Shaping a nanobody against MutT

An arginine stands on a helix of the target, its positive charge about one turn from a glutamate and close to a stretch of nonpolar side chains. The target is the 8-oxo-dGTP diphosphatase MutT from Anthocerotibacteraceae, possibly just one domain of it, and the binder is a 116-residue nanobody.

Target sequence: MNLPHKSVVVGLIVRDRKVLIDRRLDQGFLGGMWELPGGKVEPGETPEAAVAREIAEELNIQVAVGELLTVVEHPYPQFTLTLRCYRCDYRAGTPETRASQEIRWVCPKELTDFPFPPATVELFARIGNFLAGLKQSCP

Starting nanobody: QVQLVESGGGLVRTGGSLRLSCAASGSSDGIYVAKWYRQAPGLQREWIATITNNGYTEYASSVEGRFTGSRENEETVYLYLNNLEPEDTAVYYCEVLYFSTSNSYWGQGTQVTVSS

Folding the sequences together gives this model.
Amino acid sequence: MNLPHKSVVVGLIVRDRKVLIDRRLDQGFLGGMWELPGGKVEPGETPEAAVAREIAEELNIQVAVGELLTVVEHPYPQFTLTLRCYRCDYRAGTPETRASQEIRWVCPKELTDFPFPPATVELFARIGNFLAGLKQSCP
Amino acid sequence: QVQLVESGGGLVRTGGSLRLSCAASGSSDGIYVAKWYRQAPGLQREWIATITNNGYTEYASSVEGRFTGSRENEETVYLYLNNLEPEDTAVYYCEVLYFSTSNSYWGQGTQVTVSS
């Protein structure tokens, strides 16, 4: 059977060695979990453009989209997922909760204290060297 | 040096149950995420389960409802295999990832054989 495919991008938004995470609205069984900002790549859109667009839409901030940090592939029962994580360097704006109930800037060492979906937990593990580089100087 | 040992495989009849274990040693960090895979002869390795540090789990559709993953402690995770079928015959592998290193670690695998 040929399952539908979803292409999703998320941004690891870095400011002063902290990263931005947001908390889902309290709907459904995933309600209240934390995530990285991001969304689906639209037809005709590059992944880099998608992550910048989603960040602007969800948070009303400007970022510089940097390198692709990792790709996580996950075969859910109803669809296959490709999740791309980009480094995004904060440039301007005050983050707004347009698509979430809460946002936080956290030191990387604090990430293990928050409940993330399994795909995002795997993502953090795979970029552990990058996160470790931020941890040493996080205020 | 991280060492990973899978155990608990064996020969079981159709409808039987087994408990697989994945035990990590040699790291001061706890397991951040553990993933279970299996590989039947002549087939590609198949992801079957994920268990996170917070105890959340995901399963491949081929095993959902029959297999259950759990975290015993920071060093050990289990995979309970229930209602086994001959199609479940495979070598089962555990992959462990830690938060701080980006490296993944694999065991040598444990054989599960389900007879008719």

Residues are numbered sequentially along each chain, without an antibody numbering scheme. Every structure, and every verdict on whether binding rises, falls or holds, is computed rather than measured. Each design mutates the working design, the best nanobody up to that point, and is compared with it.

What happens when the binder's leucine 97, in CDR3, is changed to tyrosine?

Result: Predicted binding is greatly reduced, and the mutation is dropped. Leu97 rests against the target's Ala125 and Arg126. With tyrosine the complex cannot be placed reliably, so no new contacts are available to explain the loss.

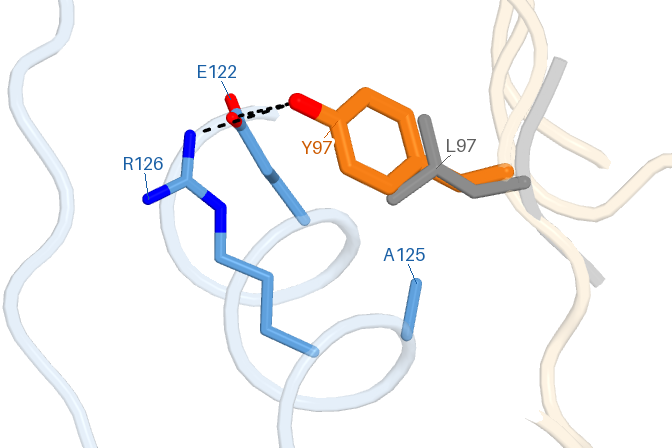
Leucine 97 to tyrosine near target Glu122, Ala125 and Arg126, with the old side chain gray, the new one orange and target residues blue. In every panel, a dashed line is a polar contact in that particular model; the discussion ignores those that don't recur across predictions.

What about lysine 35 to glutamate, in CDR1?

Result: This is expected to be a much weaker binder and is set aside. Lys35 forms a salt bridge with the target's Glu122, though it also lies near the like-charged Arg126. The mutant has no dependable modelled position, but replacing the bridge with two facing negative charges is a plausible cause.

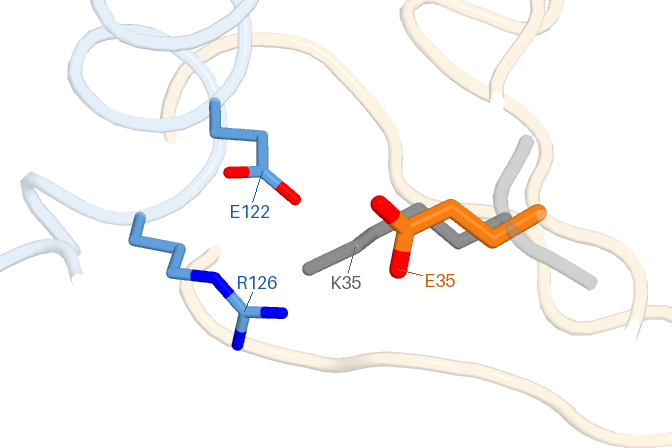
Lysine 35 to glutamate near target Glu122 and Arg126.

How does valine 33 to leucine, also in CDR1, fare?

Result: Predicted binding is improved, and this becomes the working design. Val33 touches the target's Val121. Leucine keeps that contact and reaches Glu122 too, so the longer nonpolar side chain probably covers more of the helix.

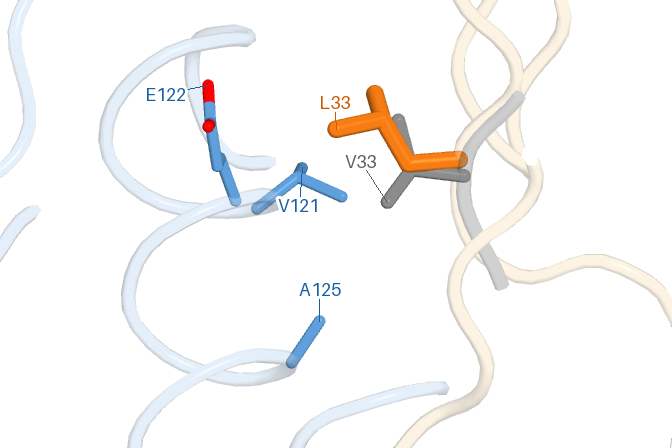
Valine 33 to leucine near target Val121, Glu122 and Ala125.

What comes of pairing tyrosine 56 to lysine, in CDR2, with serine 102 to arginine, in CDR3?

Result: The pair is expected to hurt and is not kept. Tyr56 meets the target's Leu30 and Pro118, while lysine holds only Pro118. Ser102 hydrogen-bonds to the target backbone at Arg126, Gly128 and Asn129. Arg102 bonds to the backbone at Ala125 and Ile127 instead, and its loop neighbours gain backbone bonds too. Either the lost ring or the rearranged loop could be responsible.

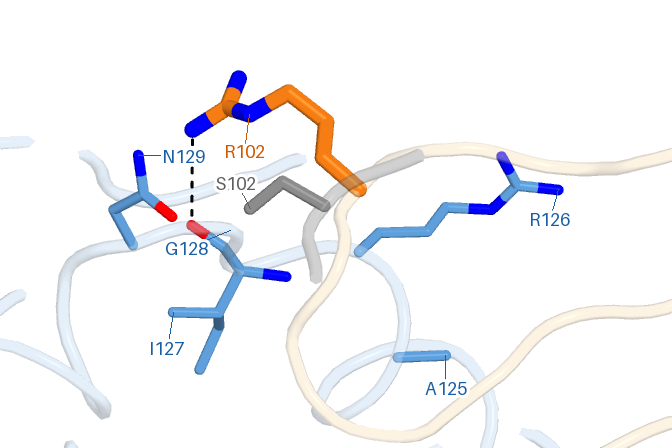
Serine 102 to arginine beside target residues Ala125 through Asn129.

What does glutamate 58 to threonine do in CDR2?

Result: Predicted binding is essentially unchanged, and Glu58 stays. Both side chains hydrogen-bond to the target's His74 and lie against Tyr76 and Pro118, which suggests that the negative charge is dispensable.

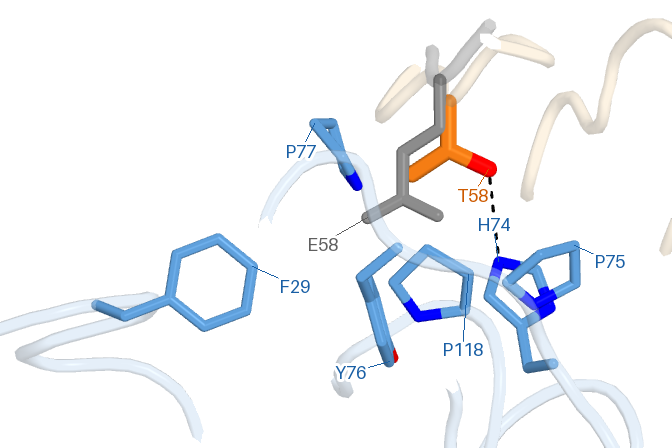
Glutamate 58 to threonine near target His74, Tyr76 and Pro118.

And asparagine 54 to arginine, in the same loop?

Result: The mutation is expected to help and joins the working design. Asn54 touches the target's Pro115. Arginine lies along Asp113, Phe114 and Pro115 and hydrogen-bonds to the backbone of Asp113. Its length and hydrogen-bond donors seem to suit this stretch, where a helix gives way to a loop.

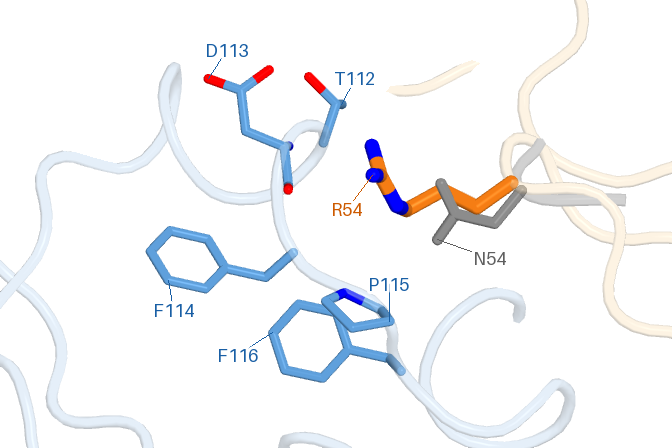
Asparagine 54 to arginine beside target residues Thr112 through Phe116.

What follows from phenylalanine 99 to glutamine together with serine 100 to arginine, both in CDR3?

Result: Predicted binding is reduced, so neither is retained. Phe99 sits in a largely nonpolar patch formed by the target's Pro108, Leu111, Thr112, Phe124 and Leu131, which polar glutamine only grazes. Arg100, like the serine before it, hardly reaches the target. Lost nonpolar contact is a likely cause, though the mutations are not separated.

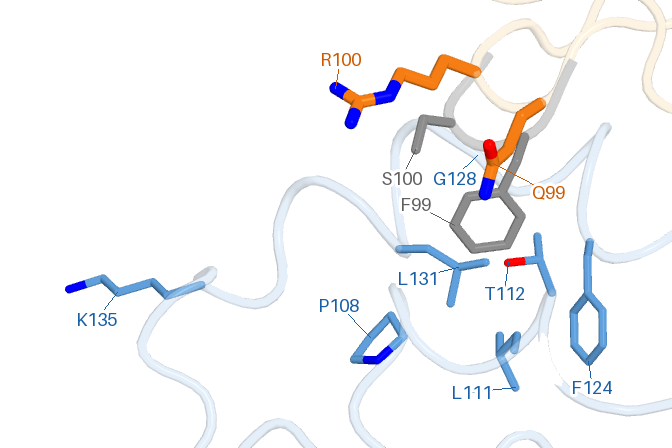
Phenylalanine 99 to glutamine and serine 100 to arginine near target Pro108, Phe124, Leu131 and Lys135.

How does leucine 97 to tyrosine do alongside serine 100 to phenylalanine?

Result: This is expected to be a stronger binder, and both mutations enter the working design. Where Ser100 merely brushes the target, phenylalanine spreads across its Pro108, Lys109, Leu131, Ala132 and Lys135. Tyr97 keeps leucine's contacts with target Ala125 and Arg126, although the binder's Glu95 loses its salt bridge to Arg126. The new ring at 100 plausibly drives the gain, but it is not tested alone. Tyr97 fared badly earlier, so its effect appears to depend on the rest of the binder.

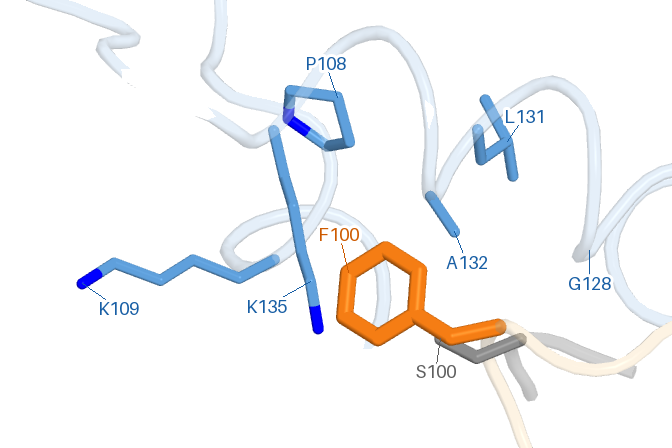
Serine 100 to phenylalanine near target Pro108, Lys109, Leu131, Ala132 and Lys135.

What is the effect of phenylalanine 100 to isoleucine?

Result: A weaker binder is expected, and Phe100 remains. Isoleucine retains the target's Leu131 and Ala132 but loses Pro108, Lys109 and Lys135. Being nonpolar is apparently not enough here, since the broad ring spans two helical segments and the branched chain reaches only one.

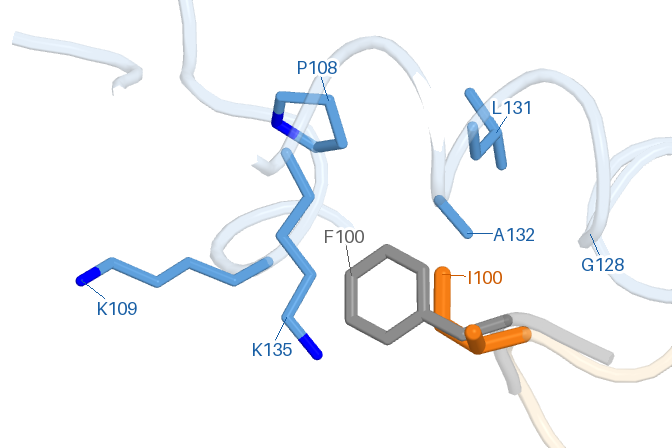
Phenylalanine 100 to isoleucine near target Pro108, Leu131 and Ala132.

What about phenylalanine 99 to leucine?

Result: Predicted binding stays about level, and Phe99 is kept. Leucine gives up the target's Pro108, Leu111, Thr112 and Leu131 and settles against Phe124. The contacts do not explain why this costs so little, but a ring seems optional here.

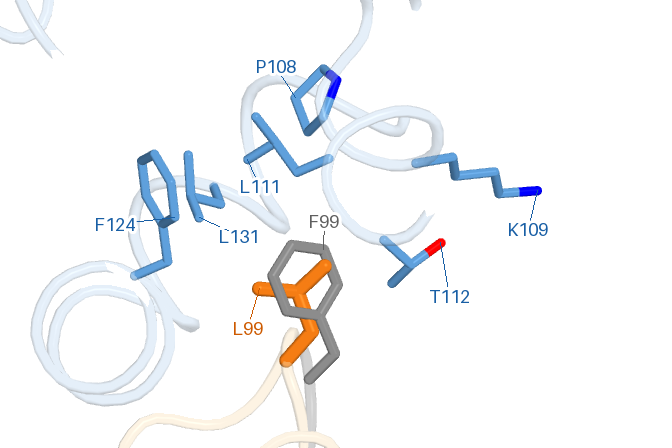
Phenylalanine 99 to leucine near target Leu111, Phe124 and Leu131.

What happens with asparagine 53 to histidine, in CDR2, plus phenylalanine 100 to threonine?

Result: Together they are expected to hurt, and both are discarded. His53 preserves asparagine's hydrogen bond to the backbone of target Thr112 and adds contact with that residue. Thr100 abandons the ring's broad footprint, only skimming target Gly128, Asn129 and Lys135. Given the isoleucine result, position 100 is the likelier cause.

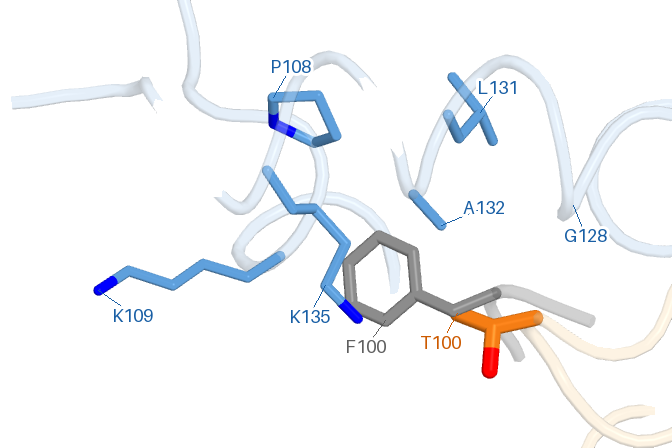
Phenylalanine 100 to threonine near target Pro108, Gly128, Leu131 and Lys135.

How does tyrosine 32 to histidine, in CDR1, turn out?

Result: Predicted binding is sharply reduced, and Tyr32 stays. Tyrosine nestles among the target's Thr112, Val121, Phe124 and Ala125. Histidine holds only Val121, adding a hydrogen bond to its backbone. That bond seems a poor trade for the larger ring's coverage.

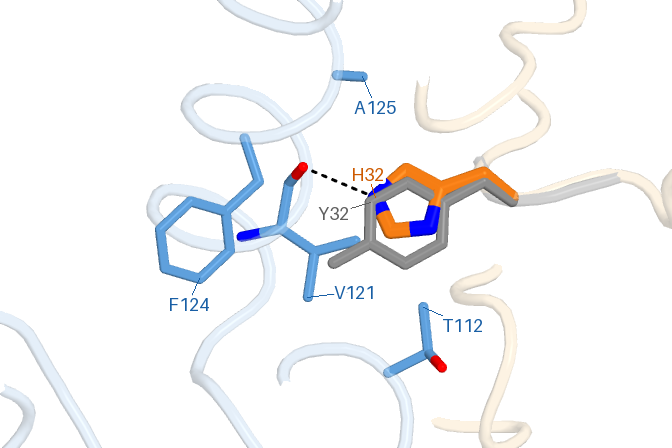
Tyrosine 32 to histidine near target Thr112, Val121, Phe124 and Ala125.

What does tyrosine 32 to asparagine do in combination with phenylalanine 99 to methionine?

Result: A far weaker binder is expected, so the working design stands. Asn32 makes only glancing contact where tyrosine fitted closely. Met99 still meets the target's Leu111 and Thr112 and gains Phe124, but loses Pro108 and Leu131. Since leucine is tolerated at 99, suspicion falls mainly on position 32.

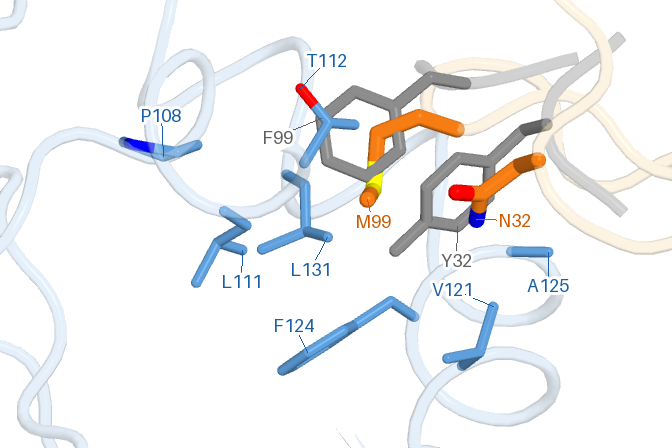
Tyrosine 32 to asparagine and phenylalanine 99 to methionine near target Leu111, Thr112, Val121 and Phe124.

What comes of serine 102 to glycine?

Result: There is no clear change in predicted binding, and Ser102 is retained. Glycine loses serine's hydrogen bonds to the target backbone at Arg126, Gly128 and Asn129 and scarcely touches the surface. Those bonds may add little, perhaps because water can satisfy the same groups.

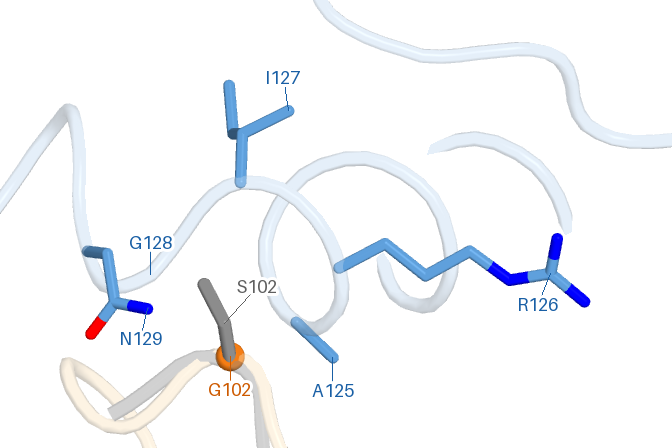
Serine 102 to glycine beside target residues Ala125 through Asn129.

How does tyrosine 32 to tryptophan fare with serine 102 to alanine?

Result: Predicted binding is greatly reduced, and neither is adopted. Trp32 keeps tyrosine's contacts and adds a hydrogen bond to the backbone of target Val121, while Ala102 loses serine's bonds. Elsewhere, the binder's Asn53 loses its bond to target Thr112. With glycine tolerated at 102, the bulkier ring may be unsettling the interface, though its own contacts do not account for the drop.

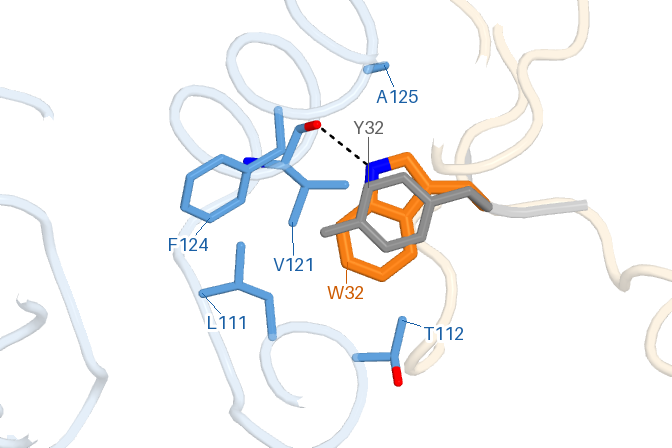
Tyrosine 32 to tryptophan near target Thr112, Val121, Phe124 and Ala125.

The best design overall carries valine 33 to leucine, asparagine 54 to arginine, leucine 97 to tyrosine and serine 100 to phenylalanine. It is expected to be a much stronger binder than the starting nanobody, and its interface is modelled with confidence.

Final nanobody: QVQLVESGGGLVRTGGSLRLSCAASGSSDGIYLAKWYRQAPGLQREWIATITNRGYTEYASSVEGRFTGSRENEETVYLYLNNLEPEDTAVYYCEVYYFFTSNSYWGQGTQVTVSS

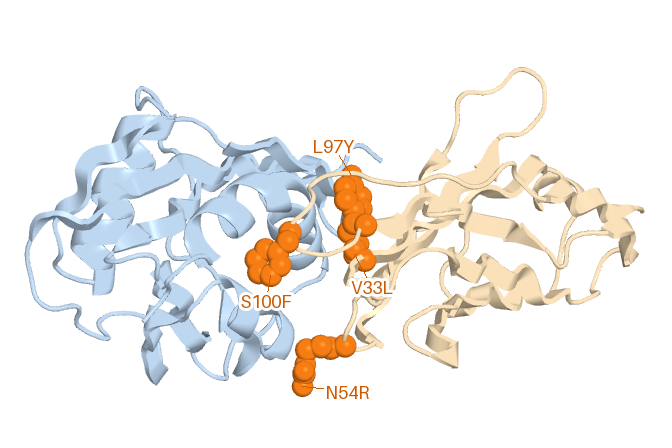
The whole final complex, with the target pale blue, the binder pale orange and the side chains that differ from the start as orange spheres.

What, then, does this target want from a binder?

The predictions favor nonpolar coverage of its helices, with side chains sized to each spot. On the binder, that means tyrosine at 32 against target Val121 and Phe124, leucine at 33, phenylalanine at 100 reaching from target Pro108 to Lys135, and phenylalanine or leucine at 99. They also favor lysine at 35 opposite target Glu122 and arginine at 54 along target Asp113 to Pro115. Binder position 58 accepts threonine and 102 accepts glycine, while tyrosine at 97 is supported only in the final combination.

The predictions argue against a negative charge at binder position 35, smaller side chains at 100 and replacing Tyr32, even with another ring. Glutamine at 99, lysine at 56 and arginine at 102 also warrant caution, though each was tried only in a pair.